Q: What is the target?

A: It is the DNA transformation protein TfoX1 from Pseudomonadota, or possibly one domain of it. The binder is a nanobody.

Q: This is the target sequence: MSQFVQSLHEVFERMGRIDARRMFGGHGIYHDGRMFALVVKDTLYLKADADTLAEFEKRGLPAFGYEREGRRTEMSYRQAPEEIFEDREEAMRWGRLAWEAALRAAAPKRVRGAAAKKRKGKAR
And this is the starting nanobody: QVQLVESGGGLVQAGGSLRLSCAASGSTISILAVGWYRQAPGKQRDFLAVIYTDGSTNYADSVKGRFTISRDNAKNTAYLQMNSLKVEDTAVYYCAAADLDYDEKDYWGQGTQVTVSS

This is the structural model for those sequences.
């Protein structure tokens, strides 16, 4: 485990306990059993969704990898702002933004089946 | 339920090449991160390479420059091209996949044996 990944325990100390788990040559970063961040090539990415994306975009923070599928872009990871590595309060604020996005991702999807079923039945 | 099946392993002389295939079913690999690992007898399973949904890649230092990961979304298959093989590359090679956006379980293939003779 790299020194960068190990340092994240201190970076996010005000948010609470985090856990780093190896995945695909990088690490998933967890809080309360939910992944809220990803480390690839010693770059930290925070989970973002439609509710938080504007915060990342106004700072020009680039997305990690996947930007194509409409529903998938709502669940993307965005590069963390550099100030969190030297400002514990900013690390907590950004970490909570990512954590809240992770909580929303785990929530059951809205059921839209009734409307879709009605359209298919009408086609008969 | 994603299933992964590796193929292309076998016996090869040192300096030779092999291409491993990982055929996926039950989901499309275009939405998954796909990686290759290997495990030699008595050793821990080692990460080798990953290809992410945007096509970007990452490699373990031990194989960088000799191994290339790729995928063909139309065939729902990922590949590991292995060149300049060494006796030390002898292992069971595993394909793995995961949806990084939803923190779901990793999926693993059964493994394919690669044996490099000197």
């Amino acid at each position: 485990m790299s020194q960068f990944v190990q340092s994240l325990h201190e970076v996010f100390e005000r948010m609470g306990r985090i856990d780093a788990r190896r995945m695909f040559g990088g690490h998933g970063i967890y809080h309360d059993g939910r992944m809220f961040a990803l480390v690839v090539k010693d770059t930290l990415y925070l989970k973002a969704d439609a509710d938080t994306l504007a915060e990342f975009e106004k700072r020009g923070l680039p997305a990690f990898g996947y930007e194509r599928e409409g529903r998938r872009t709502e669940m993307s990871y965005r590069q963390a702002p550099e100030e969190i590595f030297e400002d514990r309060e900013e690390a907590m604020r950004w970490g909570r933004l990512a954590w809240e996005a992770a909580l929303r991702a785990a929530a059951p999807k809205r059921v839209r089946g009734a409307a879709a079923k009605k359209r298919k039945g009408k086609a008969r | 339920q994603v299933q992964l099946v590796e193929s292309g392993g076998g016996l090869v002389q040192a300096g030779g090449s092999l291409r491993l295939s990982c055929a996926a079913s039950g989901s499309t690999i275009s939405i998954l991160a796909v990686g290759w690992y290997r495990q030699a007898p008595g050793k821990q399973r080692d990460f080798l390479a990953v290809i992410y949904t945007d096509g970007s890649t990452n490699y373990a230092d031990s194989v960088k420059g000799r191994f290339t990961i790729s995928r063909d979304n139309a065939k729902n298959t990922a590949y590991l091209q292995m060149n300049s093989l060494k006796v030390e590359d002898t292992a069971v090679y595993y394909c793995a996949a995961a949806d990084l956006d939803y923190d779901e379980k990793d999926y693993w293939g059964q493994g394919t044996q690669v044996t490099v003779s000197s």
Where do they meet?

A: The site includes the target's M23, F24 and G25, along with V40, K41, K47, F64, G65, R72 and Y77. The nanobody approaches with its binding loops, the CDRs, and with framework residues Y37 and F47. Numbering is sequential along each chain, rather than by an antibody scheme. Every structure and effect on binding here is a computed estimate, presumably reasonable but not measured.

Q: What does T53→L do in the binder's CDR2?

A: It scores level with the start and is not kept. Neither side chain holds a steady contact with the target. The pose shifts and the binder's D101 gains a salt bridge to the target's K47, with no net predicted benefit.

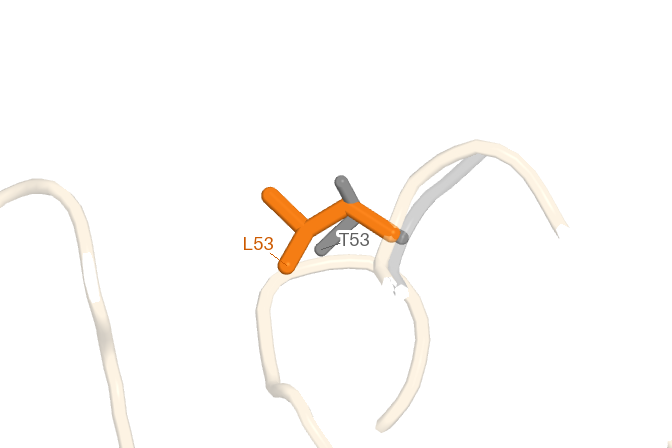
T53→L has no target residue near enough to draw; close-ups show old side chains in gray, new ones in orange and target residues in blue. Here and below, any dashes link polar atoms that lie close in one sampled model; some don't hold up in repeat predictions, and the text doesn't count them.

Q: And G35→I, in CDR1?

A: The modelled interaction gets weaker. The glycine only grazes the target's F24, and with isoleucine the binder has no reliable placement. Glycine's lack of a side chain may leave room that the F24 ring needs.

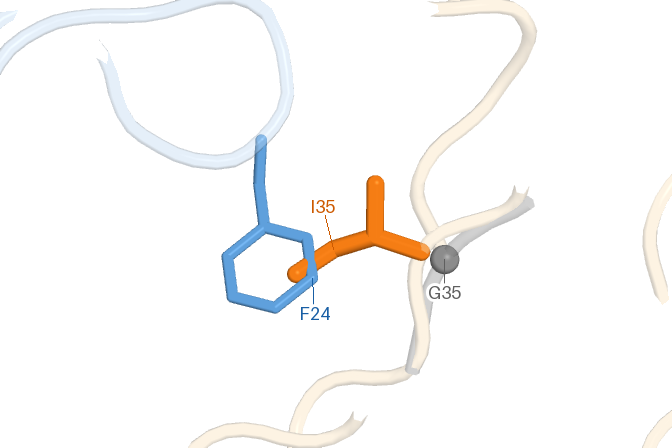
G35→I, overlaid on the earlier pose, beside the target's F24.

Q: How does L100→W fare in CDR3?

A: It is a large predicted loss. The leucine rests against the target's M23, and its backbone hydrogen-bonds to the target's Y77. Tryptophan leaves the pose uncertain, perhaps because its rigid double ring is too bulky there.

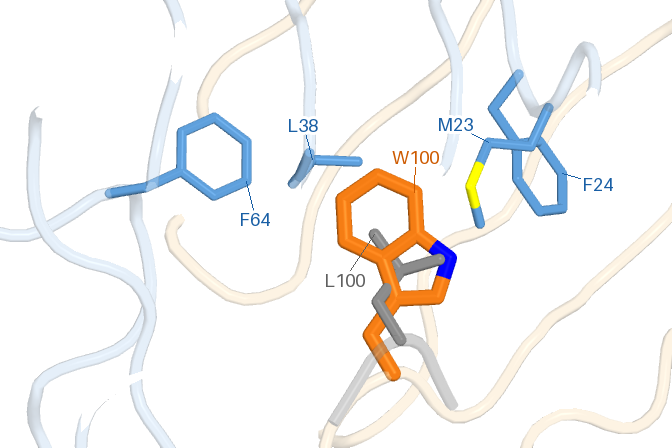
L100→W, overlaid on the earlier pose, with the target's M23, F24, L38 and F64.

Q: What about its neighbor, D101→G?

A: This candidate scores below the start. The aspartate makes a backbone hydrogen bond with the target's K47. Glycine could do that too, yet no dependable pose emerges, so the cause may be a floppier loop or the missing polar side chain.

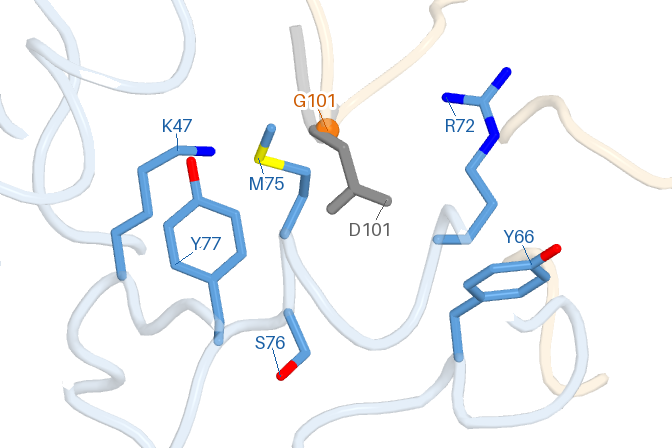
D101→G, overlaid on the earlier pose, near the target's K47, M75, S76 and Y77.

Q: What happens with D106→L, further along CDR3?

A: The modelled interaction gets stronger, and this becomes the working design. The aspartate has no lasting contact, whereas leucine packs against the target's F24. A hydrocarbon side chain plausibly suits that ring better than a charge does. As the pose shifts, the binder's D54 reaches the target's Y66, and its E104 meets the target's M35 through packing and a backbone hydrogen bond.

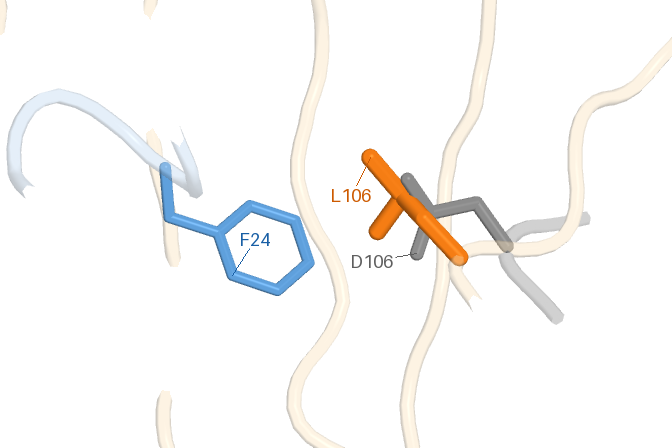
D106→L beside the target's F24.

Q: With that in place, what does D54→N do in CDR2?

A: It brings a predicted gain and is carried forward. The aspartate lies against the target's G65 and Y66. Asparagine instead hydrogen-bonds to the backbone of the target's F64 and touches T73 and M75. Its amide can donate a hydrogen bond, which a charged aspartate cannot, and that may be the advantage. The pose moves too: the binder's D101 gains a hydrogen bond to the target's S76, while its E104 loses the one to M35.

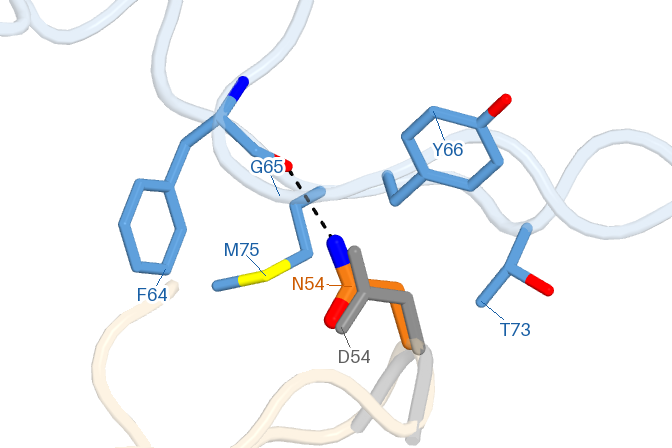
D54→N, with the old binder overlaid on the new pose, near the target's F64, G65, Y66 and M75.

Q: How about V50→K + Y102→F, in CDR2 and CDR3?

A: The pair scores far below the working design. Beforehand, V50 packs against the target's F24, and Y102 just brushes the target's K47 and A105. Afterwards there is no trustworthy pose. Burying a lysine's charge beside F24 is a likely problem, but neither change is tested alone.

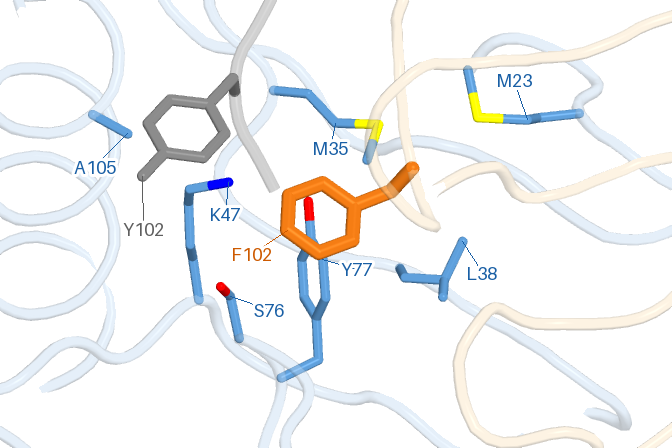
Y102→F, overlaid on the earlier pose, near the target's M35, K47, Y77 and A105.

Q: And A97→V + D101→H, both in CDR3?

A: The modelled interaction is essentially unchanged, so neither is kept. Valine, like alanine, scarcely reaches the target's F24. Histidine preserves the backbone hydrogen bond to the target's K47 and trades the bond with S76 for packing on A105. The binder's Y102 also settles against A105. In this pairing, another polar residue seems tolerable at 101.

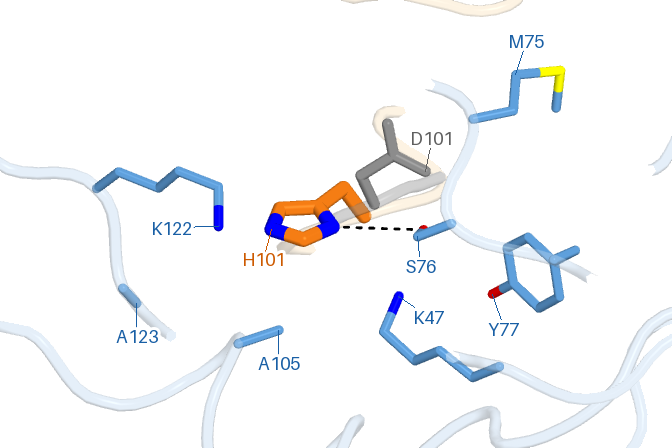
D101→H among the target's K47, S76, Y77 and A105.

Q: What does Y52→L do in CDR2?

A: The modelled interaction gets much weaker. Tyrosine spans the target's F64 and M75, while leucine reaches only F64. The binder's N54 also loses M75, although its D101 picks that residue up. A smaller, nonaromatic side chain probably covers too little of this hydrophobic patch.

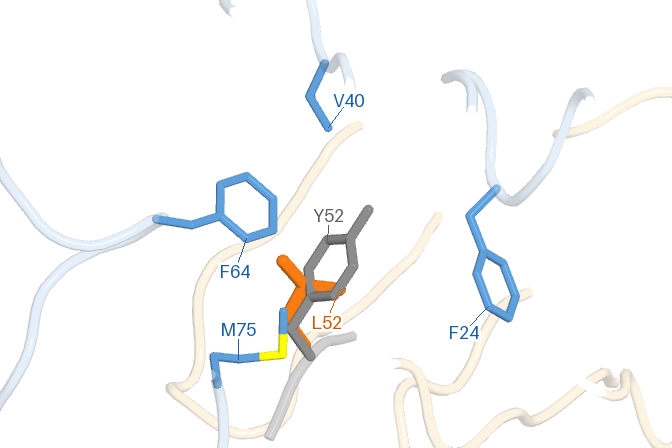
Y52→L with the target's F24, V40, F64 and M75.

Q: What about Y52→W + Y102→R?

A: This candidate scores above the working design and replaces it. Tryptophan keeps the target's F64 and M75 and adds F24, L38 and V40, its broad ring spanning the patch. Arginine makes no consistent contact where tyrosine made only glancing ones. The contacts point toward tryptophan, but the predicted gain belongs to the pair.

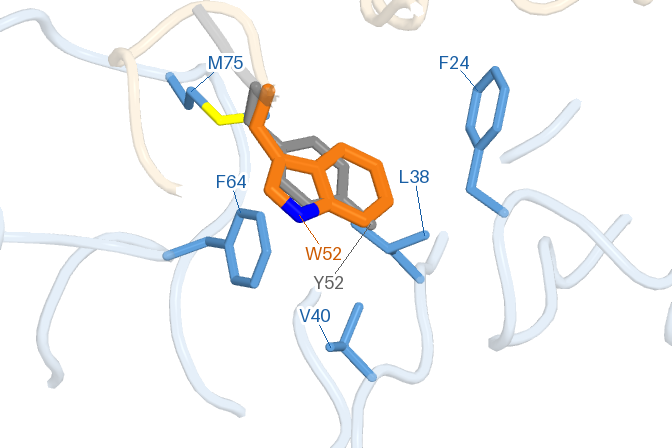
Y52→W with the target's F24, L38, V40, F64 and M75.

Q: How does E104→Q fare in CDR3?

A: It is a predicted gain and joins the working design. The glutamate has no stable contact at this stage. Glutamine packs against the target's R34 and M35, hydrogen-bonding to R34 and to the M35 backbone. An amide that both donates and accepts hydrogen bonds may suit this strand better than a carboxylate.

Nearby, the binder's L100 gains the target's M35, and its D101 gains A105 and a backbone hydrogen bond with R34. Their respective bonds to the target's Y77 and S76 are lost.

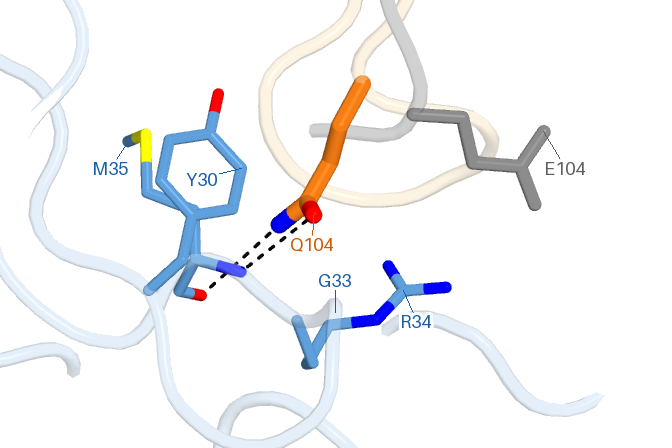
E104→Q beside the target's Y30, G33, R34 and M35.

Q: What does G35→I do against this background?

A: It scores far below the working design. Again, glycine's faint contact with the target's F24 gives way to an unresolved pose, consistent with crowding around the ring.

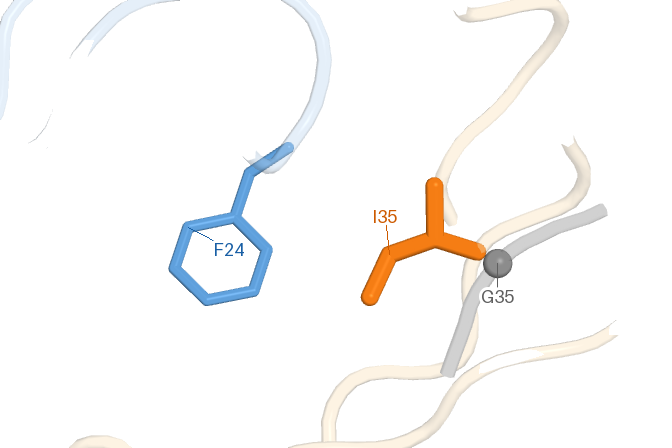
G35→I beside the target's F24.

Q: And G35→E?

A: That is a large predicted loss. Glutamate does pack against the target's F24 and hydrogen-bond to its backbone. But the pose shifts, the binder's Y37 loses its packing on F24, and its N54 loses the bond to the target's F64. As with isoleucine, the added side chain seems to take up needed space, and new contacts do not make up for it.

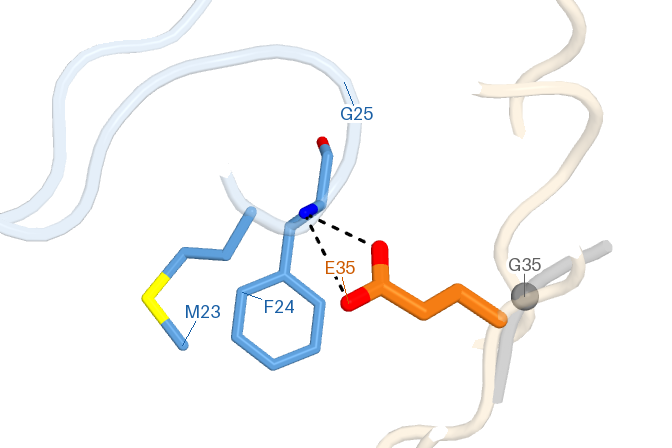
G35→E with the target's M23, F24 and G25.

Q: What happens with D101→L?

A: The modelled interaction gets weaker. By now the aspartate has a salt bridge to the target's K47, besides its contacts with R34 and A105. Leucine makes a backbone hydrogen bond to K47 and lies against the target's M75, S76 and Y77. The pose shifts, pulling the binder's W52 off the target's L38. Taken with glycine and histidine, this suggests a preference for a polar side chain, though not necessarily an acid.

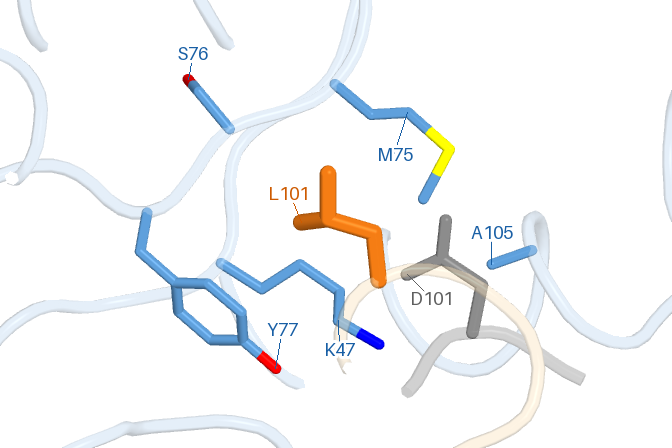
D101→L among the target's K47, M75, S76, Y77 and A105.

Q: How about W52→D?

A: It scores well below the working design, a large predicted loss. Tryptophan covers the target's F24, L38, V40 and F64, whereas aspartate hardly reaches F64. The binder's N54 also loses its hydrogen bond there. A small charged group is presumably a poor partner for this oily surface.

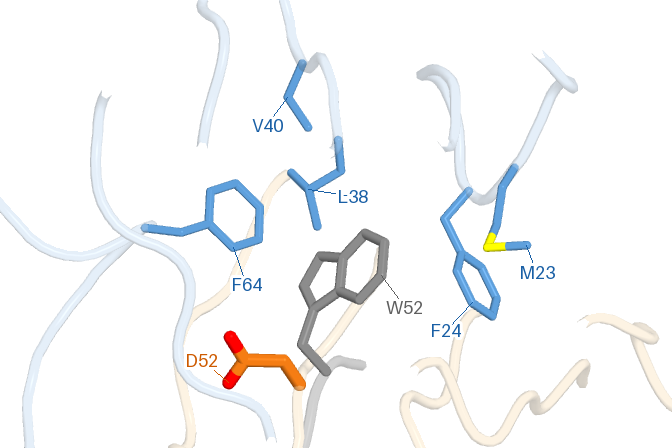
W52→D with the target's F24, L38, V40 and F64.

Q: And S56→N, in CDR2?

A: There is no clear predicted change, and serine stays. Serine touches the target's G65 and Y66, while asparagine touches only G65. That contact with Y66 appears to matter little.

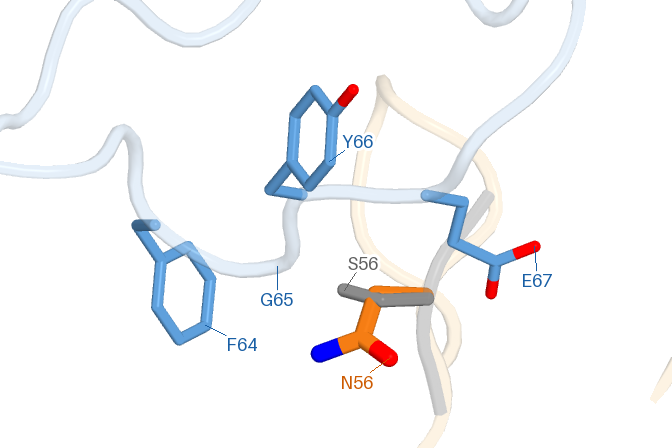
S56→N near the target's F64, G65, Y66 and E67.

Q: Which design comes out best overall?

A: The one carrying Y52→W + D54→N + Y102→R + E104→Q + D106→L. It scores far above the start, and its interface is predicted with confidence.
Its sequence is: QVQLVESGGGLVQAGGSLRLSCAASGSTISILAVGWYRQAPGKQRDFLAVIWTNGSTNYADSVKGRFTISRDNAKNTAYLQMNSLKVEDTAVYYCAAADLDRDQKLYWGQGTQVTVSS

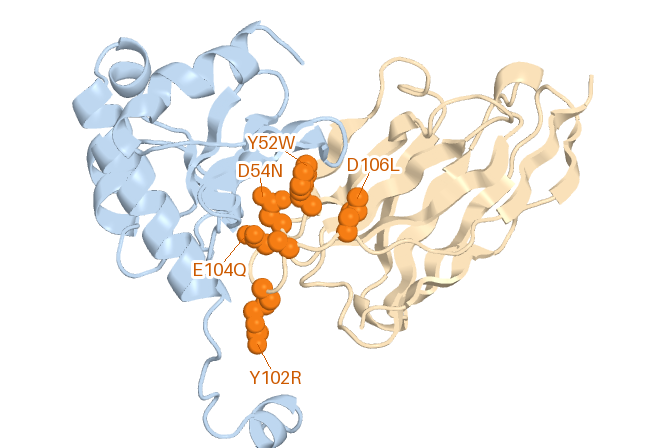
The final complex, with the target in pale blue, the binder in pale orange and the changed side chains as orange spheres.

Q: What does this target want from a binder?

A: Above all, the predictions favor a hydrophobic cradle for the target's F24. The binder's A33, Y37, F47, V50, W52, A98 and L106 supply it, with glycine at 35 apparently leaving room. A large aromatic at binder position 52 extends across the target's L38, V40 and F64, and leucine at 100 fits against the target's M23 and M35.

Around that core, they favor neutral amides at binder positions 54 and 104, bonding to the backbone at the target's F64 and M35. Position 101 suits a polar residue, with aspartate pairing with the target's K47. The binder's R102 ends up bonded to the target's R34 through backbone, so a need for arginine is unproven.

The predictions disfavor isoleucine or glutamate at 35, smaller nonaromatic residues at 52, tryptophan at 100, glycine or leucine at 101, and probably a buried charge at 50.